# Fitting a helical minibinder to a HAD hydrolase-like protein

How do you cover a greasy surface patch when charged side chains run through and around it? That is the problem at this site on a HAD hydrolase-like protein from Eubacteriales, where leucine, methionine and phenylalanine lie beside lysines and carboxylates. Burying the first group is generally favorable, while taking water from the second costs energy unless a polar partner replaces it.

Target sequence: MIRIKKYVFDLDNTLIYTDYLNNAAYNYSLKCNGLSPINNCKRITREIVFESYPQLNNIQKDKIVKLKQQYFINNLHLTKGNDLLIKMLHFENKDNSILWTSADKTRVAALLDYYDINKLFKNIFFSSKTKVEYDIKKICELHECEAEQLFFYEDDLNVIKELKKLKLNVISL

Starting 83-residue minibinder: NRQEAIQAKLDEVIRLILPLQLIIEELEREGSDEEMLRQAKRFIRRLVRAFRRIKRTGDINVPEEFLEDVRRLIREYERLKAQ

Modelled complex:
């Protein structure tokens, strides 16, 4: 008997390429706060910003993060969809698709609305993905399935490594 | 119309990519039939390139003999699993 396949999609750099806008948003926010841009990494993170400018107090840190998010949401046209994978998502029954993302809820909602894919998921599971084995248990609960039915679309090499250690299906396209 | 033809060809290609992905994952897990695995990987790469070319250019020309070769591999795999 063939069991129904259950899909787990990552958002950033899997369904939607967001590095360009993410970096532009941080560098815009840094400029607005009198700081030099960061140009020496593929994706600027909050940790990279705070390590680059350790003199920032908590008020300044909040200001930078808030302005970055505001810029990001206002400039979604600077992202690019993964046309192949989005098309594949449209072919799947929504009951068989879950989004598994470490992204902020507000940014996720904005992106899914912009690409008109928000109704194509049974559930959206927000997690830092730092405890992958725990996350798998939660994903199985949300999909109402066994782990061997799960098929992951994921770009993060550390997450992929953990998934393969657990002998889970990771699809590369 | 022309846009409908493009979408139909993209749909046709996707309908072949989906089962090939599953076949590749199952063959890699089982560690069996290295020739079929190699064929499936070649087919999926060519299908992905065709999808991207059609999307970029609107040129829907894909050799029918290639598409039939892909369908034949999928049918062969399904036959083996039914045993």
């Amino acid at each position: 008997m063939i069991r129904i396949k259950k899909y787990v999609f990552d958002l950033d750099n899997t369904l939607i390429y967001t590095d360009y806008l993410n970096n532009a948003a941080y560098n815009y926010s840094l400029k607005c706060n009198g700081l030099s841009p960061i140009n020496n990494c593929k994706r600027i993170t909050r940790e990279i910003v705070f390590e680059s400018y350790p003199q920032l107090n908590n008020i300044q840190k909040d200001k930078i993060v808030k302005l970055k998010q505001q810029y990001f949401i206002n400039n979604l046209h600077l992202t690019k969809g993964n046309d192949l994978l989005i098309k594949m998502l449209h072919f799947e029954n929504k009951d068989n698709s879950i989004l598994w993302t470490s992204a902020d809820k507000t940014r996720v909602a904005a992106l899914l609305d912009y690409y008109d894919i928000n109704k194509l998921f049974k559930n959206i599971f927000f997690s830092s993905k730092t405890k992958v084995e725990y996350d798998i248990k939660k994903i199985c609960e949300l999909h109402e399935c066994e782990a061997e039915q799960l098929f992951f679309y994921e770009d993060d090499l550390n997450v992929i490594k953990e998934l393969k250690k657990l002998k889970l299906n990771v699809i590369s396209l | 119309n022309r846009q409908e033809a493009i979408q139909a060809k993209l749909d046709e290609v996707i309908r072949l990519i989906l089962p090939l992905q599953l076949i590749i994952e199952e063959l890699e897990r089982e560690g069996s039939d290295e020739e079929m695995l190699r064929q499936a990987k070649r087919f999926i790469r060519r299908l992905v390139r065709a999808f991207r070319r059609i999307k970029r250019t609107g040129d829907i020309n894909v050799p029918e003999e290639f598409l039939e070769d892909v369908r034949r591999l999928i049918r062969e795999y399904e036959r083996l699993k039914a045993q």

Every structure and every effect of a substitution described here is inferred from computational prediction, not measured. Each trial modifies the working design, meaning the best binder so far, and is judged against it. Target residues are identified as such, and all others belong to the binder.

## The middle of helix 1

In trial 1, the p.Ile14Val variant shows much better predicted binding. Ile14 lies against target Lys87, Met88 and Phe91, and valine reaches the same residues with one carbon fewer. Elsewhere, Leu10 comes into contact with target Lys87 and Lys55 forms a salt bridge with target Asp83, while Leu22 loses target Phe151. The smaller side chain may let the binder settle more closely against the target helix. Val14 enters the working design.

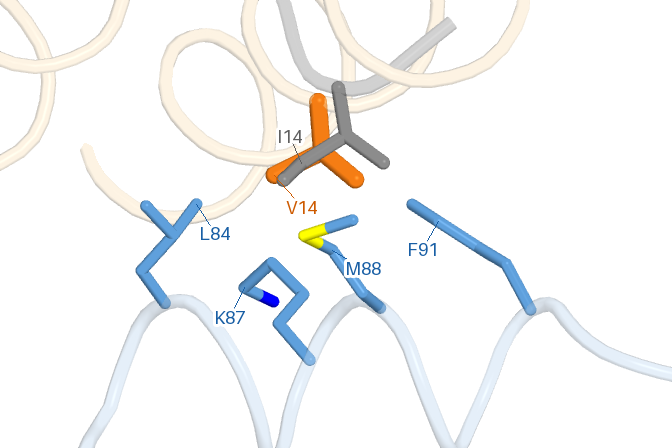
The p.Ile14Val site, with the old side chain in gray, the new one in orange, and target Leu84, Lys87, Met88 and Phe91 in blue. Throughout, dashed lines are the polar contacts of just the one model drawn; some don't hold up in repeat predictions, and the text doesn't count them.

Trial 2 is p.Leu18Met/p.Gln21Ala, and in silico its affinity improves greatly over the working design. Met18 keeps leucine's contacts with target Met88 and Phe91 and extends to target Glu92. Gln21 rests against target Ile171, whereas Ala21 only grazes target Ile171 and Leu173. Nearby, Ile17 shifts from target Met88 to Leu84, Leu22 regains target Phe151, and Glu25 meets target Asn169. A flexible chain at 18 and less bulk at 21 plausibly improve the fit, but their contributions cannot be separated here. Both are carried forward.

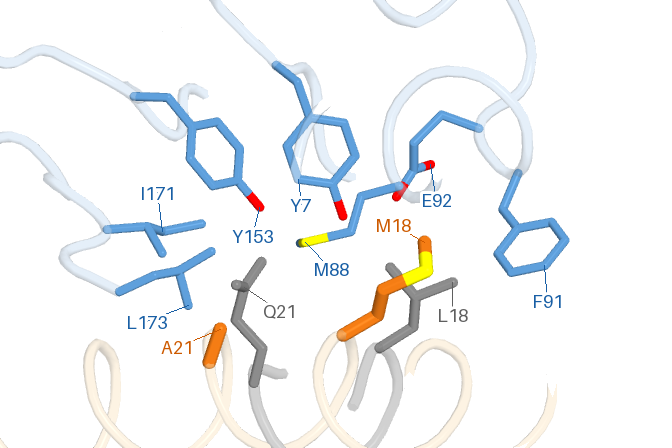
The p.Leu18Met/p.Gln21Ala sites, with target residues including Met88, Phe91, Glu92, Ile171 and Leu173.

## Along helix 1, between the target's loop and helix

For trial 3, the computed verdict on p.Glu25Ala is essentially unchanged binding. Glu25 touches target Phe151, Asn169 and Val170 and hydrogen-bonds to the backbone of that valine. Alanine keeps only target Phe151 and Asn169, but Ala21 and Ile24 now lean on target Ile171, and Glu28 pairs with target Lys164. Either the hydrogen bond is worth little or the new contacts make up for it. The working design keeps Glu25.

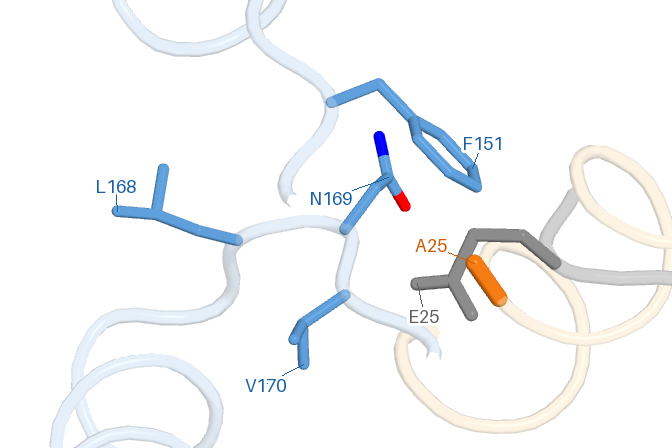
The p.Glu25Ala substitution beside target Phe151, Leu168, Asn169 and Val170.

Trial 4 assesses p.Val14Leu/p.Ala21Gly, and the binder is predicted to underperform the working design by a wide margin. It cannot be placed reliably on the target, so there are no new contacts to compare. Leucine branches farther from the backbone than valine and might fit poorly against target Lys87, Met88 and Phe91, while glycine tends to destabilize a helix. Either could contribute, and neither is kept.

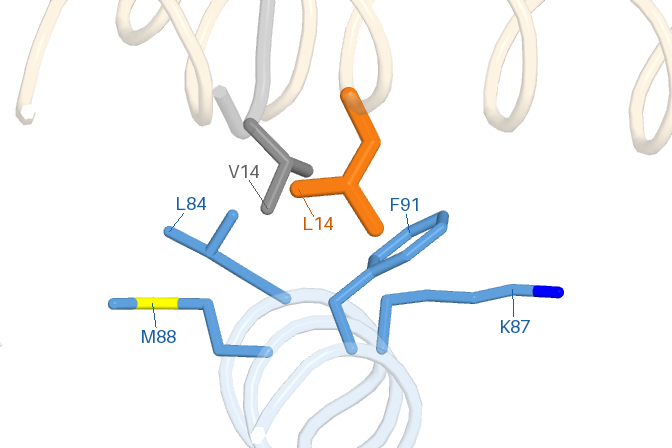
The p.Val14Leu substitution with target Leu84, Lys87, Met88 and Phe91.

In trial 5, the p.Glu25Tyr/p.Glu26Tyr variant shows poorer predicted binding. Tyr25 contacts target Ile4, Phe151 and Asn169, and its hydrogen bond goes to target Asn169 instead of Val170. Glu26 has a salt bridge with target Lys5, which Tyr26 exchanges for contacts with target Arg3 and Ile4, including a hydrogen bond to the latter's backbone. Leu22 loses target Lys5, Arg29 loses its hydrogen bond to target Asn169, and Lys81 ends up near the similarly charged target Arg3. The aromatic contacts apparently fail to repay these disturbances, and both glutamates stay.

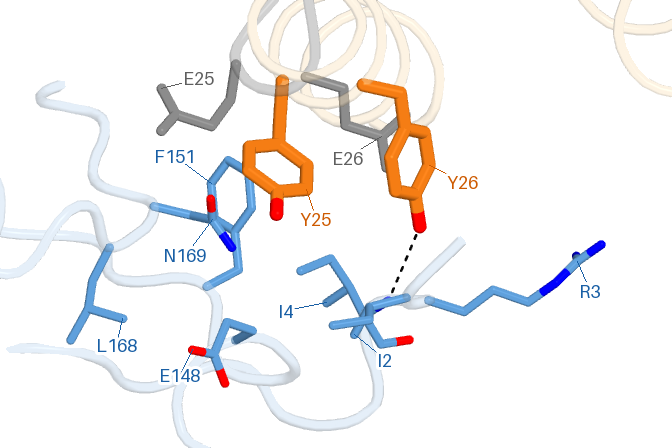
The p.Glu25Tyr/p.Glu26Tyr sites, with target residues including Arg3, Ile4, Phe151 and Asn169.

Trial 6 is p.Met18His, whose modelled affinity declines relative to the working design. Histidine retains target Met88, reaches target Tyr7 and hydrogen-bonds to target Glu92 and Tyr153. However, methionine's contact with target Phe91 disappears, and Glu25 loses target Phe151. Nonpolar coverage seems more valuable here than added hydrogen bonds, which must compete with water. Met18 stays.

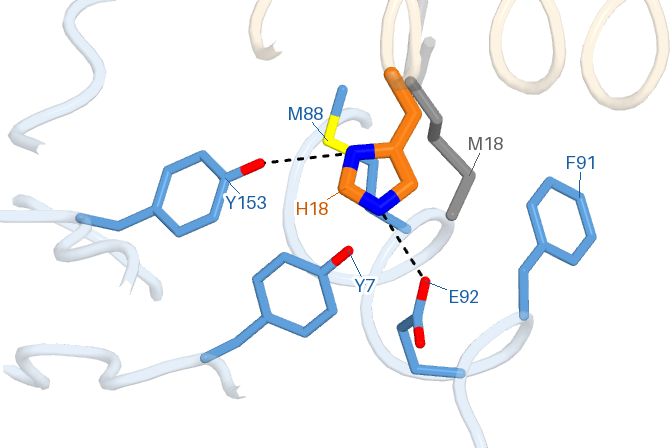
The p.Met18His substitution among target Tyr7, Met88, Phe91, Glu92 and Tyr153.

For trial 7, the computed verdict on p.Val14Leu/p.Arg29Tyr is sharply reduced binding. Leu14 touches the same target residues as valine, yet Ile17 loses target Leu84 and Met18 loses target Glu92. Tyr29 gives up arginine's hydrogen bond to target Asn169 and finds no lasting partner. Leucine may prop the helices apart, which would fit valine's advantage over isoleucine, but both leucine variants carry a second substitution, so the cause remains uncertain. The pair is dropped.

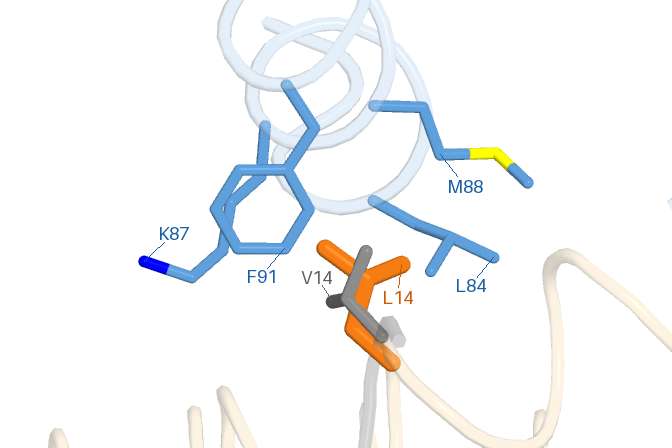
Target Leu84, Lys87, Met88 and Phe91 around the p.Val14Leu substitution.

## The early turns of helix 1

Trial 8 assesses p.Leu10Tyr, and the binder is expected to fall far short of the working design. Leu10 lies against target Lys87, whose side chain is hydrocarbon for most of its length. The tyrosine variant yields no dependable bound arrangement, so contacts cannot explain the result, though the ring may simply be too large. Leu10 is retained.

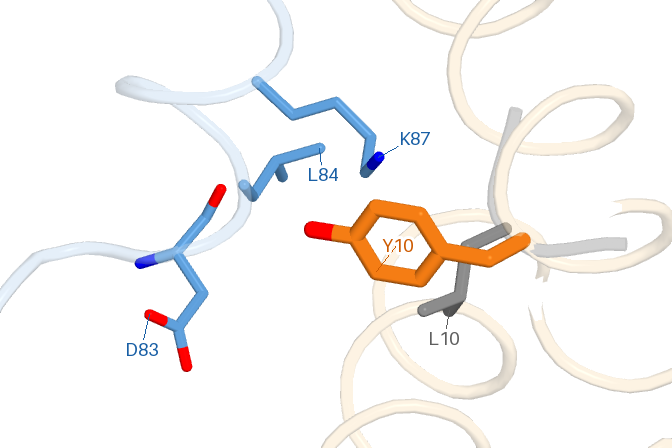
The p.Leu10Tyr variant superimposed on the working design's pose, with target Asp83, Leu84 and Lys87.

In trial 9, the p.Asp11Phe variant shows much poorer predicted binding. Asp11 forms a salt bridge with target Lys87 and also touches target Phe91. Phenylalanine preserves only the contact with that ring. Because Leu10, Val14 and Phe51 all lie against the target lysine, removing the carboxylate probably leaves a partly covered charge poorly compensated. Asp11 stays.

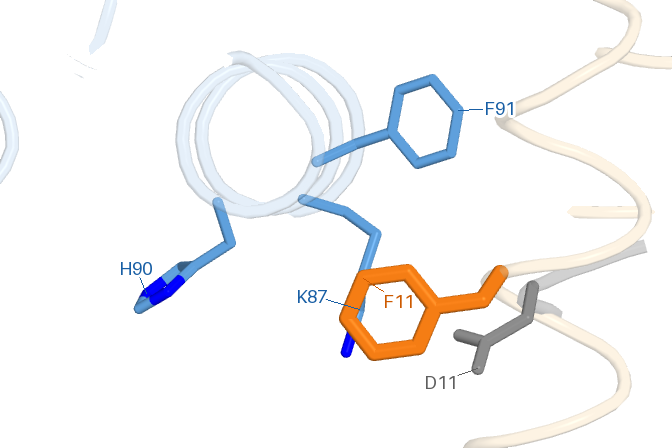
The p.Asp11Phe substitution beside target Lys87, His90 and Phe91.

## Helix 1 opposite target Met88 and Ile171

Trial 10 is p.Ala21Leu/p.Leu22Tyr, and in silico its affinity falls below that of the working design. Leu21 makes fuller contact than alanine with target Ile171 and Leu173. Tyr22 keeps target Lys5 but trades target Phe151 for Ile2. Farther along, Glu25 loses its contact with target Asn169 and its hydrogen bond to target Val170, and Arg29 no longer bonds to target Asn169. The added bulk may lift this end of the helix off the target loop. Neither substitution is adopted.

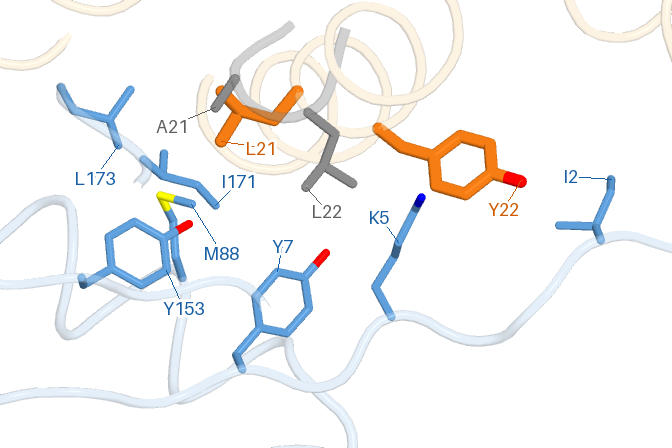
The p.Ala21Leu/p.Leu22Tyr sites, with target residues including Ile2, Lys5, Ile171 and Leu173.

For trial 11, the computed verdict on p.Ala21Met is greatly reduced binding. Where alanine hardly reaches the surface, methionine contacts target Met88, Tyr153, Ile171 and Leu173. These contacts alone do not explain the loss. One possibility is crowding, since Met18 already lies against target Met88. Touching more of the target does not guarantee a better fit, and Ala21 remains.

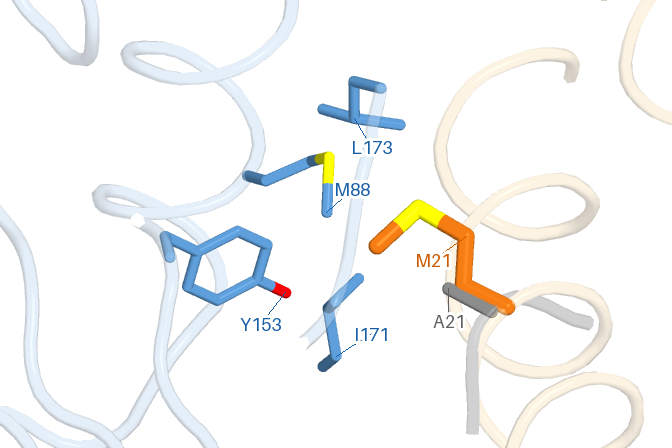
The p.Ala21Met substitution with target Met88, Tyr153, Ile171 and Leu173.

Trial 12 assesses p.Met18Lys/p.Arg29Glu, and the binder is predicted to underperform the working design severely. Lys18 keeps target Met88 and forms a salt bridge with target Glu92. As with histidine, though, position 18 loses target Phe91 and Glu25 loses target Phe151. Glu29 makes no persistent contact to replace the hydrogen bond to target Asn169. A charge beside the nonpolar patch may cost more than its salt bridge returns, although the charge reversal at 29 could also be responsible. Both are discarded.

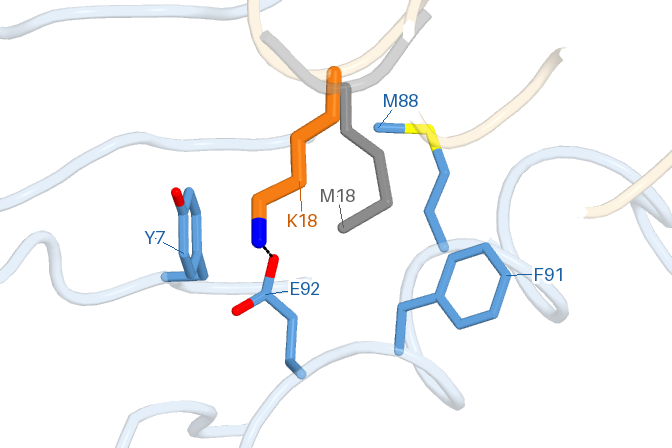
The p.Met18Lys substitution among target Tyr7, Met88, Phe91 and Glu92.

## Helix 2 and the flanks of the interface

In trial 13, the p.Asp11Leu/p.Phe51Glu variant shows far poorer predicted binding. Leu11 loses aspartate's salt bridge with target Lys87 and has no stable hold on the target. On helix 2, Phe51 covers target Asp83, Leu84 and Lys87, whereas Glu51 offers only a salt bridge to that lysine. The binder also sits differently on the target. Supplying the carboxylate from another position apparently cannot replace the original combination of charge pairing and aromatic cover. The working design is unchanged.

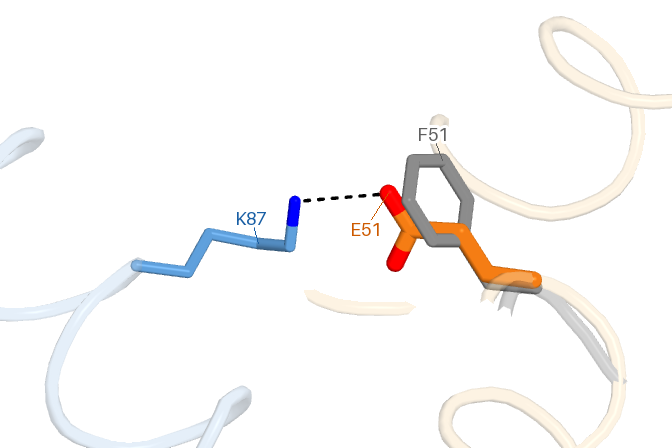
The p.Phe51Glu substitution beside target Lys87, with the previous binder superimposed on the new pose.

Trial 14 is p.Leu22Ile/p.Phe51Tyr, whose modelled affinity is about on par with the working design. Ile22 retains target Lys5 and Phe151 and adds target Tyr7, while Ala21 settles against target Ile171. Tyr51 preserves phenylalanine's contacts and adds a hydrogen bond to target Asp83. Both substitutions conserve side-chain character, which probably explains why the pair is tolerated. With no clear gain, it is not carried forward.

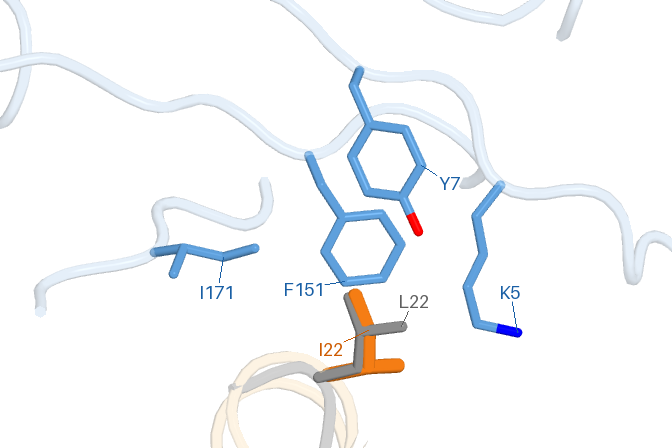
The p.Leu22Ile substitution with target Lys5, Tyr7, Phe151 and Ile171.

For trial 15, the computed verdict on p.Glu25Ile is reduced binding. Isoleucine keeps target Phe151, Asn169 and Val170 and adds target Ile171, but it cannot make glutamate's hydrogen bond, and Glu26 loses its salt bridge with target Lys5. Alanine also lacks that hydrogen bond and is tolerated, so branched bulk or the lost neighboring salt bridge is the likelier cause. Glu25 stays.

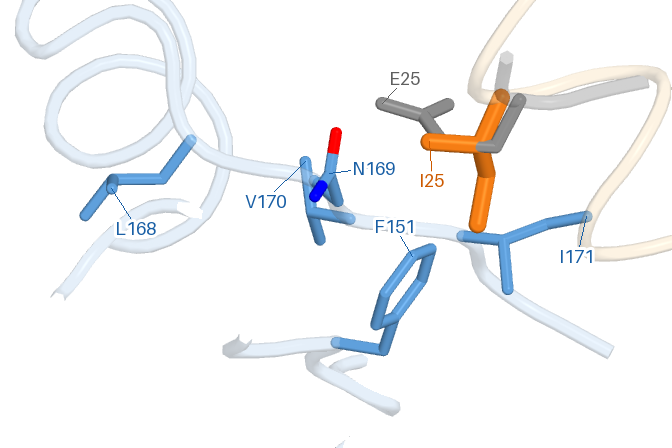
The p.Glu25Ile substitution beside target Phe151, Leu168, Asn169, Val170 and Ile171.

## The interface as a whole

The best design overall is p.Ile14Val/p.Leu18Met/p.Gln21Ala, reached in trial 2. It is predicted to bind far better than the starting design, and its interface is modelled with confidence.

Final sequence: NRQEAIQAKLDEVVRLIMPLALIIEELEREGSDEEMLRQAKRFIRRLVRAFRRIKRTGDINVPEEFLEDVRRLIREYERLKAQ

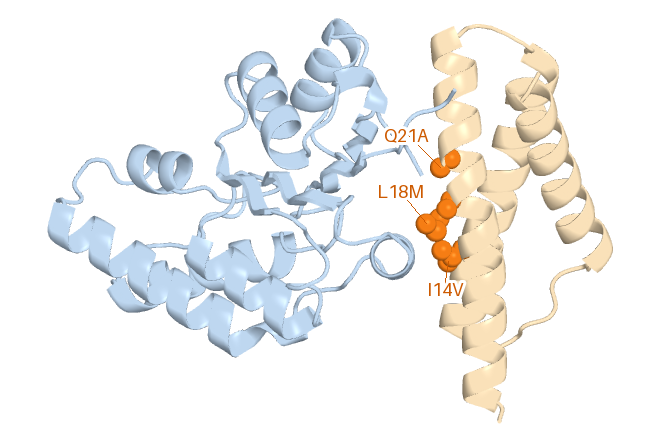
The final complex, with the target in pale blue, the binder in pale orange, and the side chains of p.Ile14Val/p.Leu18Met/p.Gln21Ala as orange spheres.

The predictions favor a closely fitted nonpolar face on helix 1, with compact valine at 14, flexible methionine at 18 across target Met88 and Phe91, and small alanine at 21. Around target Lys87, they favor a carboxylate at 11, leucine at 10 and probably an aromatic ring at 51. Polar contacts border this core, with Lys55 facing target Asp83, Glu26 facing target Lys5 and Arg29 facing target Asn169, although their individual value is not isolated.

There is some latitude at the edges, where alanine at 25, or isoleucine at 22 together with tyrosine at 51, leaves predicted binding about the same. The predictions argue against extra bulk at 10, 14 and 21, large hydrophobic residues at 25, polar or charged residues at 18, and loss of the acid at 11, even when a replacement appears to add contacts.